Scientist: The target is a Nudix hydrolase domain-containing protein from Pseudomonadota. Its site spans helices, strands and loops, and our binder is a 63-residue minibinder.

Target: MLGPALTTFIKKALMRTRPASRLLIMSPDQRLLLFRFTHRDDALAGRSYWATPGGGVEDGESFSEAALRELREETGIVRASPGPEVAQRTFTMLLPNGETVLADERFFIIHVDHEETDFSGWSANEKRVIHDHRWWSQEALALARETIYPRELLLELMSAR

Starting binder: SLPDLTAMTLAERRSYLDREALRLYREDEAANDGYQIGPYADYRRIVAIAFVAVLREQRRRAQ

This is the structural model for those sequences.
């Protein structure tokens, strides 16, 4: 079996790294906000999934700054700090433009006072591909048959917190 | 650990390459619930490059 050190080294040589921040937005009822994406006209055509809010880190941004920007853009919520990074994931990710990148995703927990959100700040692309939102209980996440990103991490973090 | 690739035929190496690529693909698929993982061809490419490096090292050690 090939070891992870060699394969990771090769992935880093072949692919650009794409840094991103992800938001675990938790309600007082212990529910997590996910968006439903459906791709029709890009390299991900035919795929549909639920995923955490978030997005790529822009030039000159930290992971924390990207987390706060994405929070405001996608939900209308403004915070001074996203708190500490609670998790990191790396994987080979296919982008809508057809490029394969090495994802470097950092996760932040945001506690909100209620489940009312403002989606008016979505980009044109987000409006095109985001077709639903839902506040998910841990039990519902564990039982769902749909693709949920990142399901096992979310279940772990919801249990520990 | 890896088997001795220098002791394999070309057909045996190709078969082992495909098994390793599928294993890595399935690991990522399971870990991400199928979310936006890259195509299988990327995993074959990664394993092919790894095998070149492993073969080179195994040949060097055999001297």
């Amino acid at each position: 079996m090939l070891g992870p050190a060699l394969t990771t080294f090769i992935k880093k040589a072949l692919m650009r790294t794409r840094p991103a921040s992800r938001l675990l937005i938790m309600s007082p009822d212990q529910r997590l906000l996910l968006f439903r994406f459906t791709h029709r006209d890009d390299a991900l055509a035919g795929r549909s999934y639920w995923a955490t809010p978030g997005g790529g880190v822009e030039d000159g941004e930290s992971f924390s700054e990207a987390a706060l920007r994405e929070l405001r853009e996608e939900t209308g919520i403004v915070r001074a700090s996203p708190g500490p990074e609670v998790a990191q994931r790396t994987f080979t990710m296919l982008l809508p433009n057809g490029e394969t990148v090495l994802a470097d995703e950092r996760f932040f927990i945001i506690h909100v006072d209620h489940e009312e959100t403002d989606f008016s700040g979505w980009s044109a692309n987000e409006k095109r591909v985001i077709h639903d939102h839902r506040w998910w209980s841990q039990e519902a996440l564990a039982l769902a048959r749909e693709t949920i990103y990142p399901r096992e991490l979310l279940l772990e973090l919801m249990s520990a917190r | 650990s890896l088997p001795d690739l220098t002791a394999m035929t070309l057909a045996e190496r190709r078969s082992y390459l495909d098994r390793e690529a599928l294993r890595l693909y399935r690991e990522d698929e399971a870990a991400n619930d199928g979310y936006q993982i890259g195509p299988y061809a990327d995993y074959r490419r990664i394993v092919a490059i790894a095998f070149v490096a492993v073969l080179r090292e195994q040949r060097r050690r055999a001297q």

Colleague: The binder meets that site with two helices and their connecting loop. All the structures and binding effects we discuss are predictions, not measurements.

Scientist: The first trial swaps Q36V and I49E into the parent sequence, our best design so far. Loop residue Q36 hydrogen-bonds to target Y49 and L94; I49, in helix 2, touches target I10 and L14. Would the binder bind better or worse?

Colleague: Neither, it is predicted to be similar, so the parent stays. V36 loses the side-chain hydrogen bonds but keeps the backbone pairing with target L94 and touches M93, which may compensate. E49 retains both neighbours.

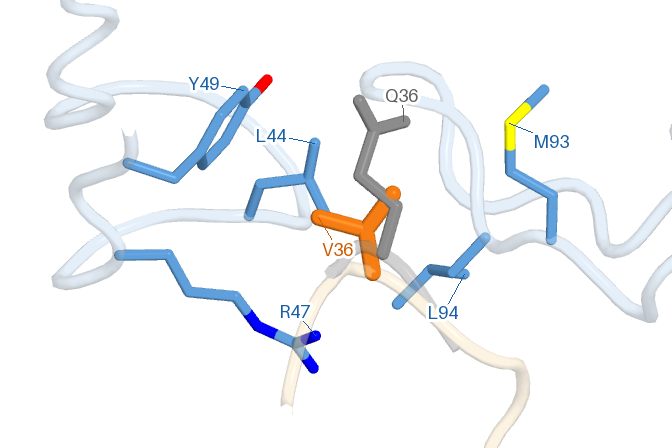
Q36V, with the old side chain gray, the new one orange, and target L44, Y49, M93 and L94 blue. These views use one predicted model apiece and draw its polar contacts as dashes; the description keeps to bonds found in a majority of the models.

Scientist: In helix 1, A31's backbone bonds to target R89; loop residue D33 bonds to target T147 and I148 and salt-bridges R151. Assess whether A31R with D33P damages binding.

Colleague: It does; predicted binding suffers. The binder sits differently, P33 has no lasting contact, and R31 lies near target K11. Both the lost salt bridge and repulsion between positive charges could contribute.

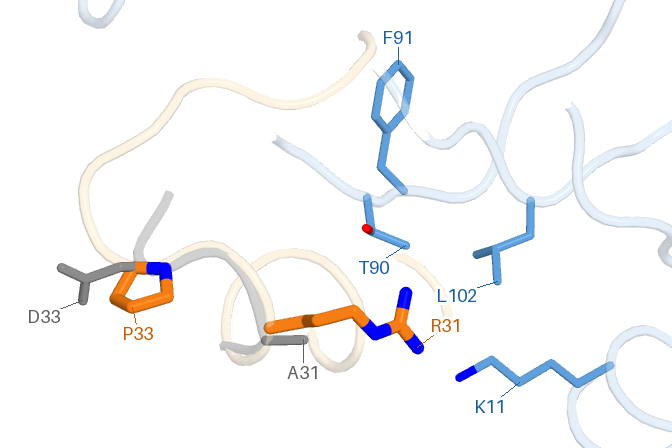
A31R and D33P near target K11, T90 and F91, with the old binder overlaid on the new pose.

Scientist: Say what I49R with F51V does to the interaction. In helix 2, I49 rests against target I10 and L14, and F51 against target L2.

Colleague: It loosens the modelled interaction. R49 only grazes target L14 and V51 makes no consistent contact, suggesting a loss of hydrophobic packing.

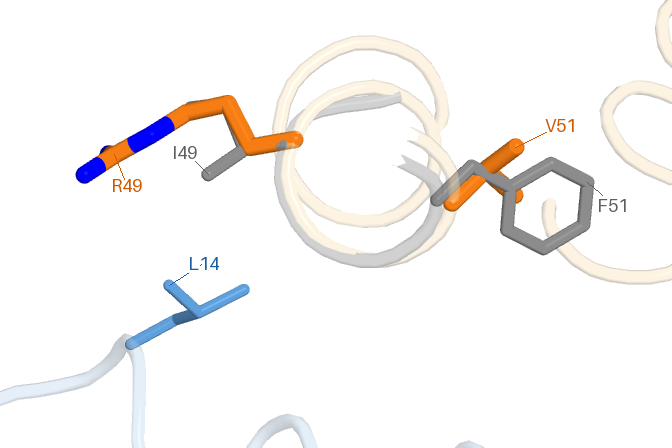
I49R and F51V with target L14, the old binder overlaid on the new pose.

Scientist: D33H replaces the partner of target R151, and I46R a helix 2 residue touching target T7, I10 and K11. Is the effect on affinity enhancing, neutral or detrimental?

Colleague: Strongly detrimental, as predicted. No reliable placement emerges, so contacts cannot explain it. Removing an acid near target R151 while adding a positive charge near K11 is plausibly unfavorable.

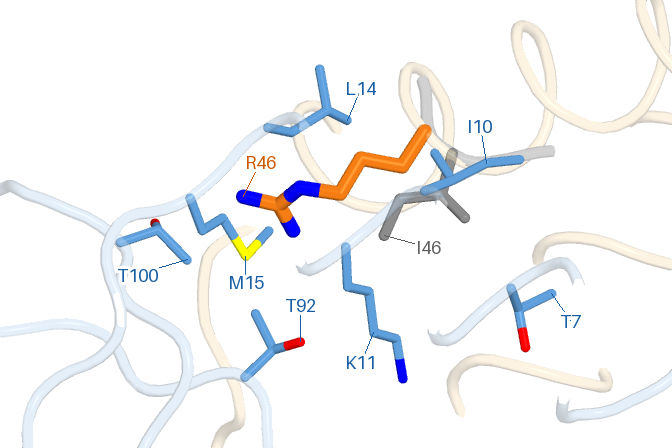
I46R overlaid on the earlier pose, near target T7, I10, K11 and L14.

Scientist: Do I49F and F51Y disrupt association? Again, the old residues touch target I10, L14 and L2.

Colleague: Yes, predicted association is weakened. In a different pose, Y51 reaches target L2, L6 and I10, while F49 keeps only L14. The added bulk may not fit the original arrangement.

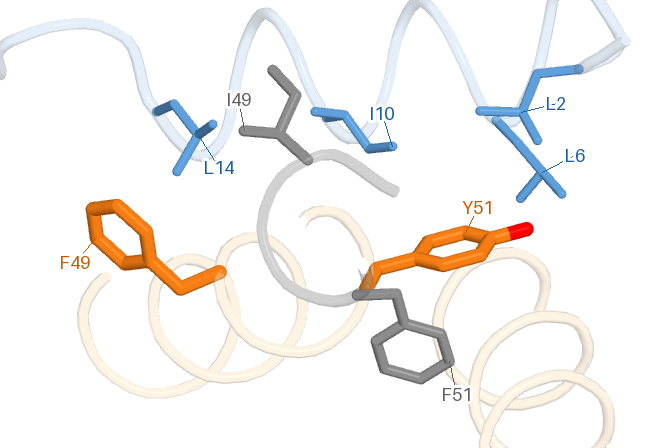
I49F and F51Y near target L2, L6, I10 and L14, with the old binder overlaid on the new pose.

Scientist: Binder L2 touches target M1 and L2, while D28, in helix 1, brushes target K11 and T92. Would binding be better or worse after L2R and D28E?

Colleague: Worse, the prediction suggests. E28 gains a salt bridge to target K11 and hydrogen bonds to T92, but binder R2, V47 and A50 all lose target L2. That lost packing may outweigh the gain.

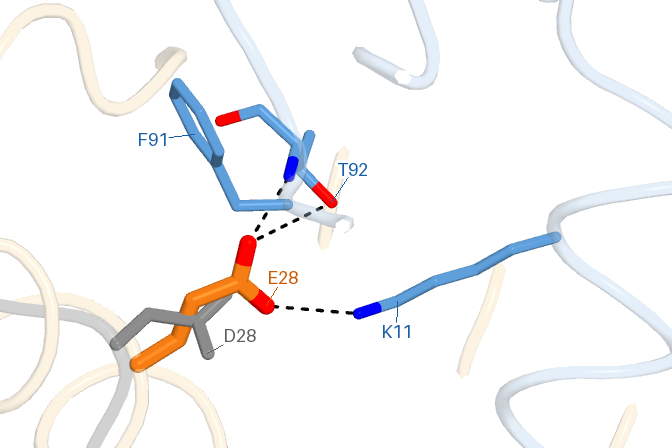
D28E beside target K11, F91 and T92.

Scientist: Assess whether the loop swaps D33E and G38P damage binding. D33 pairs with target R151, and G38 shares a backbone hydrogen bond with target T92.

Colleague: They don't; predicted binding improves, and both enter the parent sequence. E33 keeps the salt bridge and also lies against target R151. P38 trades the backbone bond for packing against target T92 and T100. Longer reach and a stiffer loop could each help.

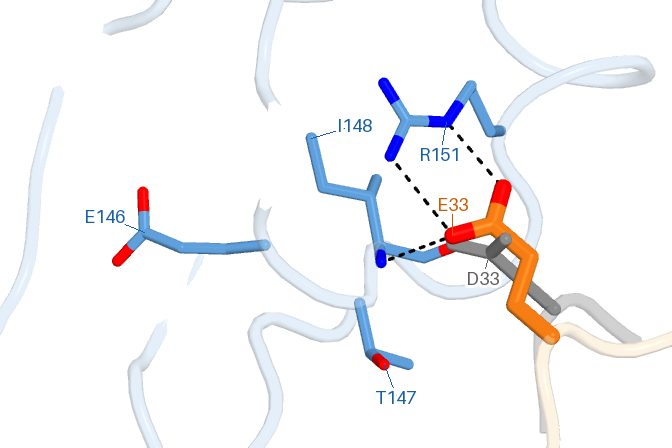
D33E beside target T147, I148 and R151.

Scientist: Say what D42E with I46L does. In helix 2, D42 hydrogen-bonds to target T100, and I46 touches target I10, K11 and M15.

Colleague: It tightens the modelled interaction, and both swaps carry forward. E42 keeps its bond and adds packing against target T100; L46 meets target I10 and L14. Binder A50 and A53 gain target F9, so the helix may sit more snugly.

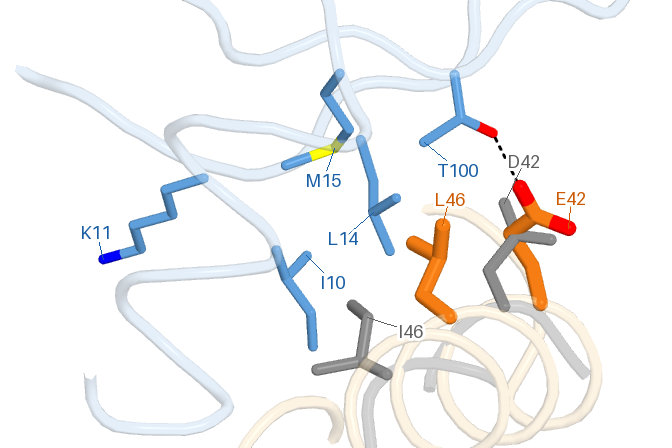
D42E and I46L near target I10, L14 and T100.

Scientist: Classify the effect of A31I with P38L on affinity. A31's backbone bonds to target R89, and P38 touches target T92 and L94.

Colleague: Strongly detrimental in the prediction. I31 contacts target R89 and F91, and L38 keeps T92, but the binder shifts, breaking N32's bond to target R89 and E33's to target I148. Extra bulk or a looser loop may be responsible.

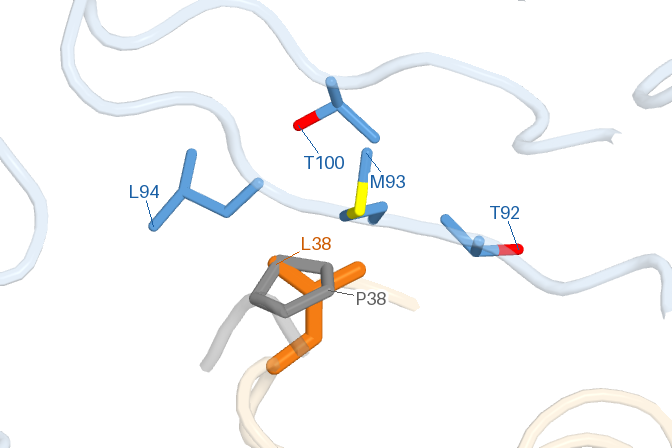
P38L beside target T92, L94 and T100.

Scientist: D28 hydrogen-bonds to target T92, which Y43 in helix 2 also touches. Do D28S and Y43H disrupt association?

Colleague: Yes, predicted association is badly disrupted. S28 still bonds to target T92, but H43 hardly reaches it. The pose slips and the bonds to target R89 and I148 go again, perhaps because the smaller side chains brace the binder less well.

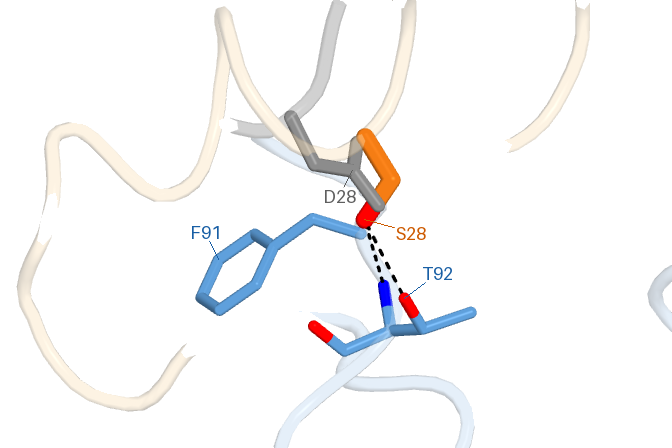
D28S beside target F91 and T92.

Scientist: Would binding be better or worse after E20H and E33N? E20, in helix 1, has no stable contact; E33 bonds to target I148 and R151.

Colleague: Worse, by the prediction. H20 gains target G3 and L6, but neutral N33 only skims its neighbours. The missing salt bridge is the likely cost.

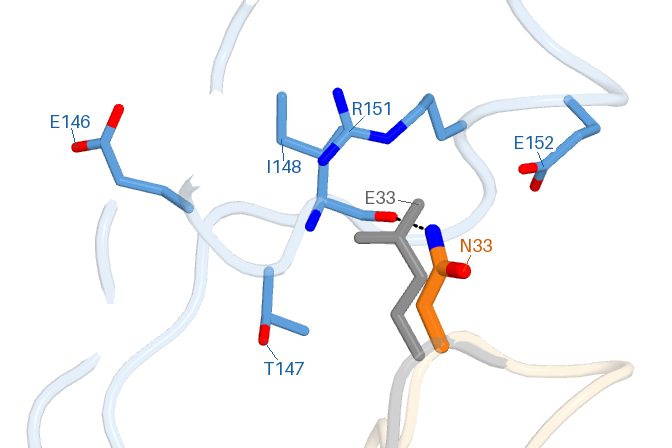
E33N near target T147, I148, R151 and E152.

Scientist: Assess whether N32P with P38R damages binding. N32, ending helix 1, bonds to target R89 and touches F91; P38 rests on target T92 and L94.

Colleague: It does; predicted binding suffers greatly, leaving no trustworthy pose to inspect. Proline lacks asparagine's side-chain amide and may distort the helix, while arginine may unsettle the loop.

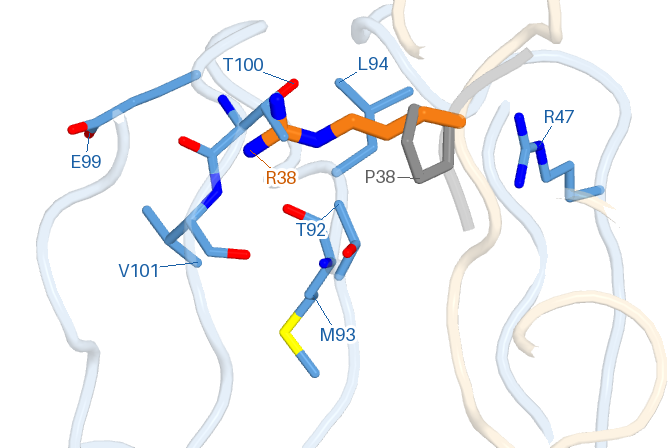
P38R overlaid on the earlier pose, near target R47, T92, L94 and T100.

Scientist: Say what L2M with P38Y does. Binder L2 touches target A5, and P38 again target T92 and L94.

Colleague: It greatly loosens the modelled interaction. The placement is too uncertain to show why, though exchanging proline for a bulky aromatic seems the more drastic change.

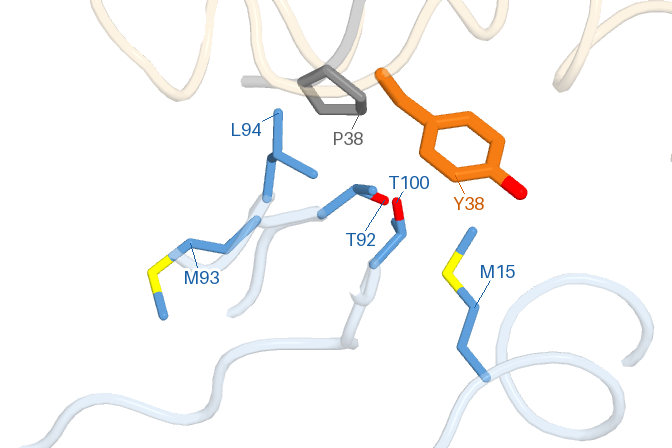
P38Y near target M15, T92, L94 and T100.

Scientist: In helix 1, L24 touches target T7 and D28 bonds to target T92. Classify L24M with D28E: enhancing, neutral or detrimental?

Colleague: Enhancing for predicted affinity, and both join the parent sequence. M24 touches target T7 and K11, while E28 salt-bridges K11 and bonds to T92's side chain and backbone. Glutamate's reach probably helps. It made these bonds alongside L2R too, suggesting L2R caused that setback, though no trial isolates D28E.

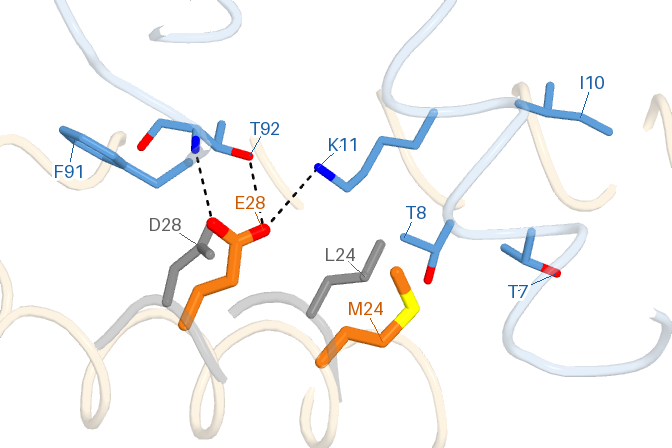
L24M and D28E near target T7, K11 and T92.

Scientist: Do E28D and P38D disrupt association? E28 holds target K11 and T92, and P38 now touches target T92 and T100.

Colleague: Yes, severely in the prediction, with no dependable pose. Earlier parents tolerated D28, so suspicion falls mainly on putting a charge in proline's place.

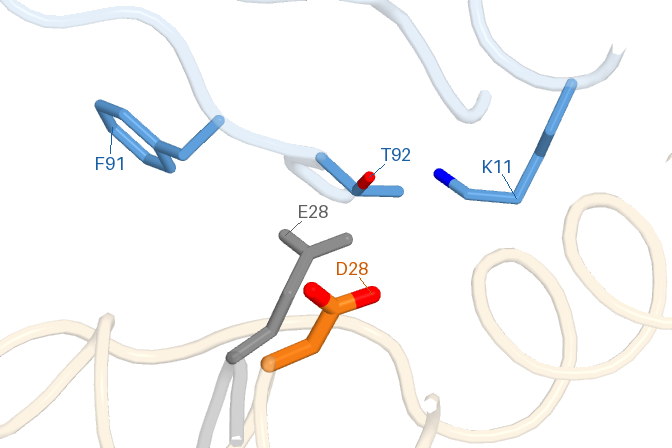
E28D overlaid on the earlier pose, beside target K11, F91 and T92.

Scientist: Would binding be better or worse after E20D and Y43H? E20 grazes target P4; Y43 lies against target K11 and T92.

Colleague: Worse, as modelled. D20 makes only glancing contact. H43 hydrogen-bonds to target K11, but M24 loses that lysine and E28 its bonds to target T92. Tyrosine may support this whole cluster.

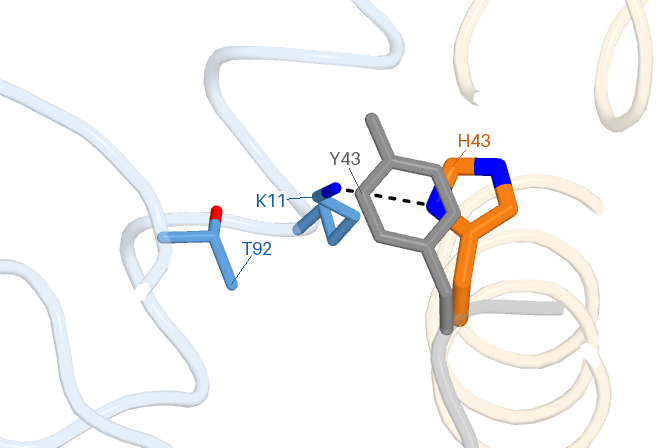
Y43H beside target K11 and T92.

Scientist: Which design comes out best overall?

Colleague: The one carrying L24M, D28E, D33E, G38P, D42E and I46L. It is predicted to bind far better than the start, with a confidently modelled interface.

Final binder: SLPDLTAMTLAERRSYLDREALRMYREEEAANEGYQIPPYAEYRRLVAIAFVAVLREQRRRAQ

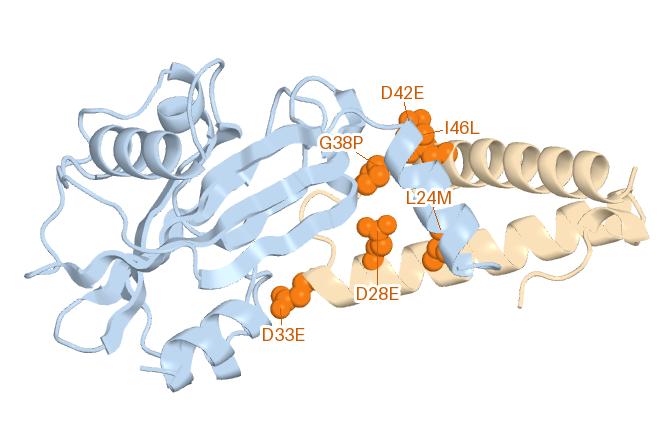
The final complex, with the target pale blue, the binder pale orange, and side chains changed from the start as orange spheres.

Scientist: What does this target want from a binder?

Colleague: The predictions favor long acidic side chains at binder positions 28 and 33, reaching target K11 and R151. Binder N32 bonds to target R89, Y35 sits among target Y49, F91 and Y149, and position 36, as glutamine or valine, pairs backbones with target L94. Proline at 38 and tyrosine at 43 cover target T92. Nonpolar binder residues M24, L46, I49 and A50 suit the target helix bearing T7, I10, K11 and L14.

Because swaps came in pairs, individual blame is an inference. Still, the predictions disfavor removing the acid at 33, replacing P38 with leucine, arginine, tyrosine or aspartate, putting histidine at 43, enlarging A31, or introducing arginine at hydrophobic positions 2, 46 and 49.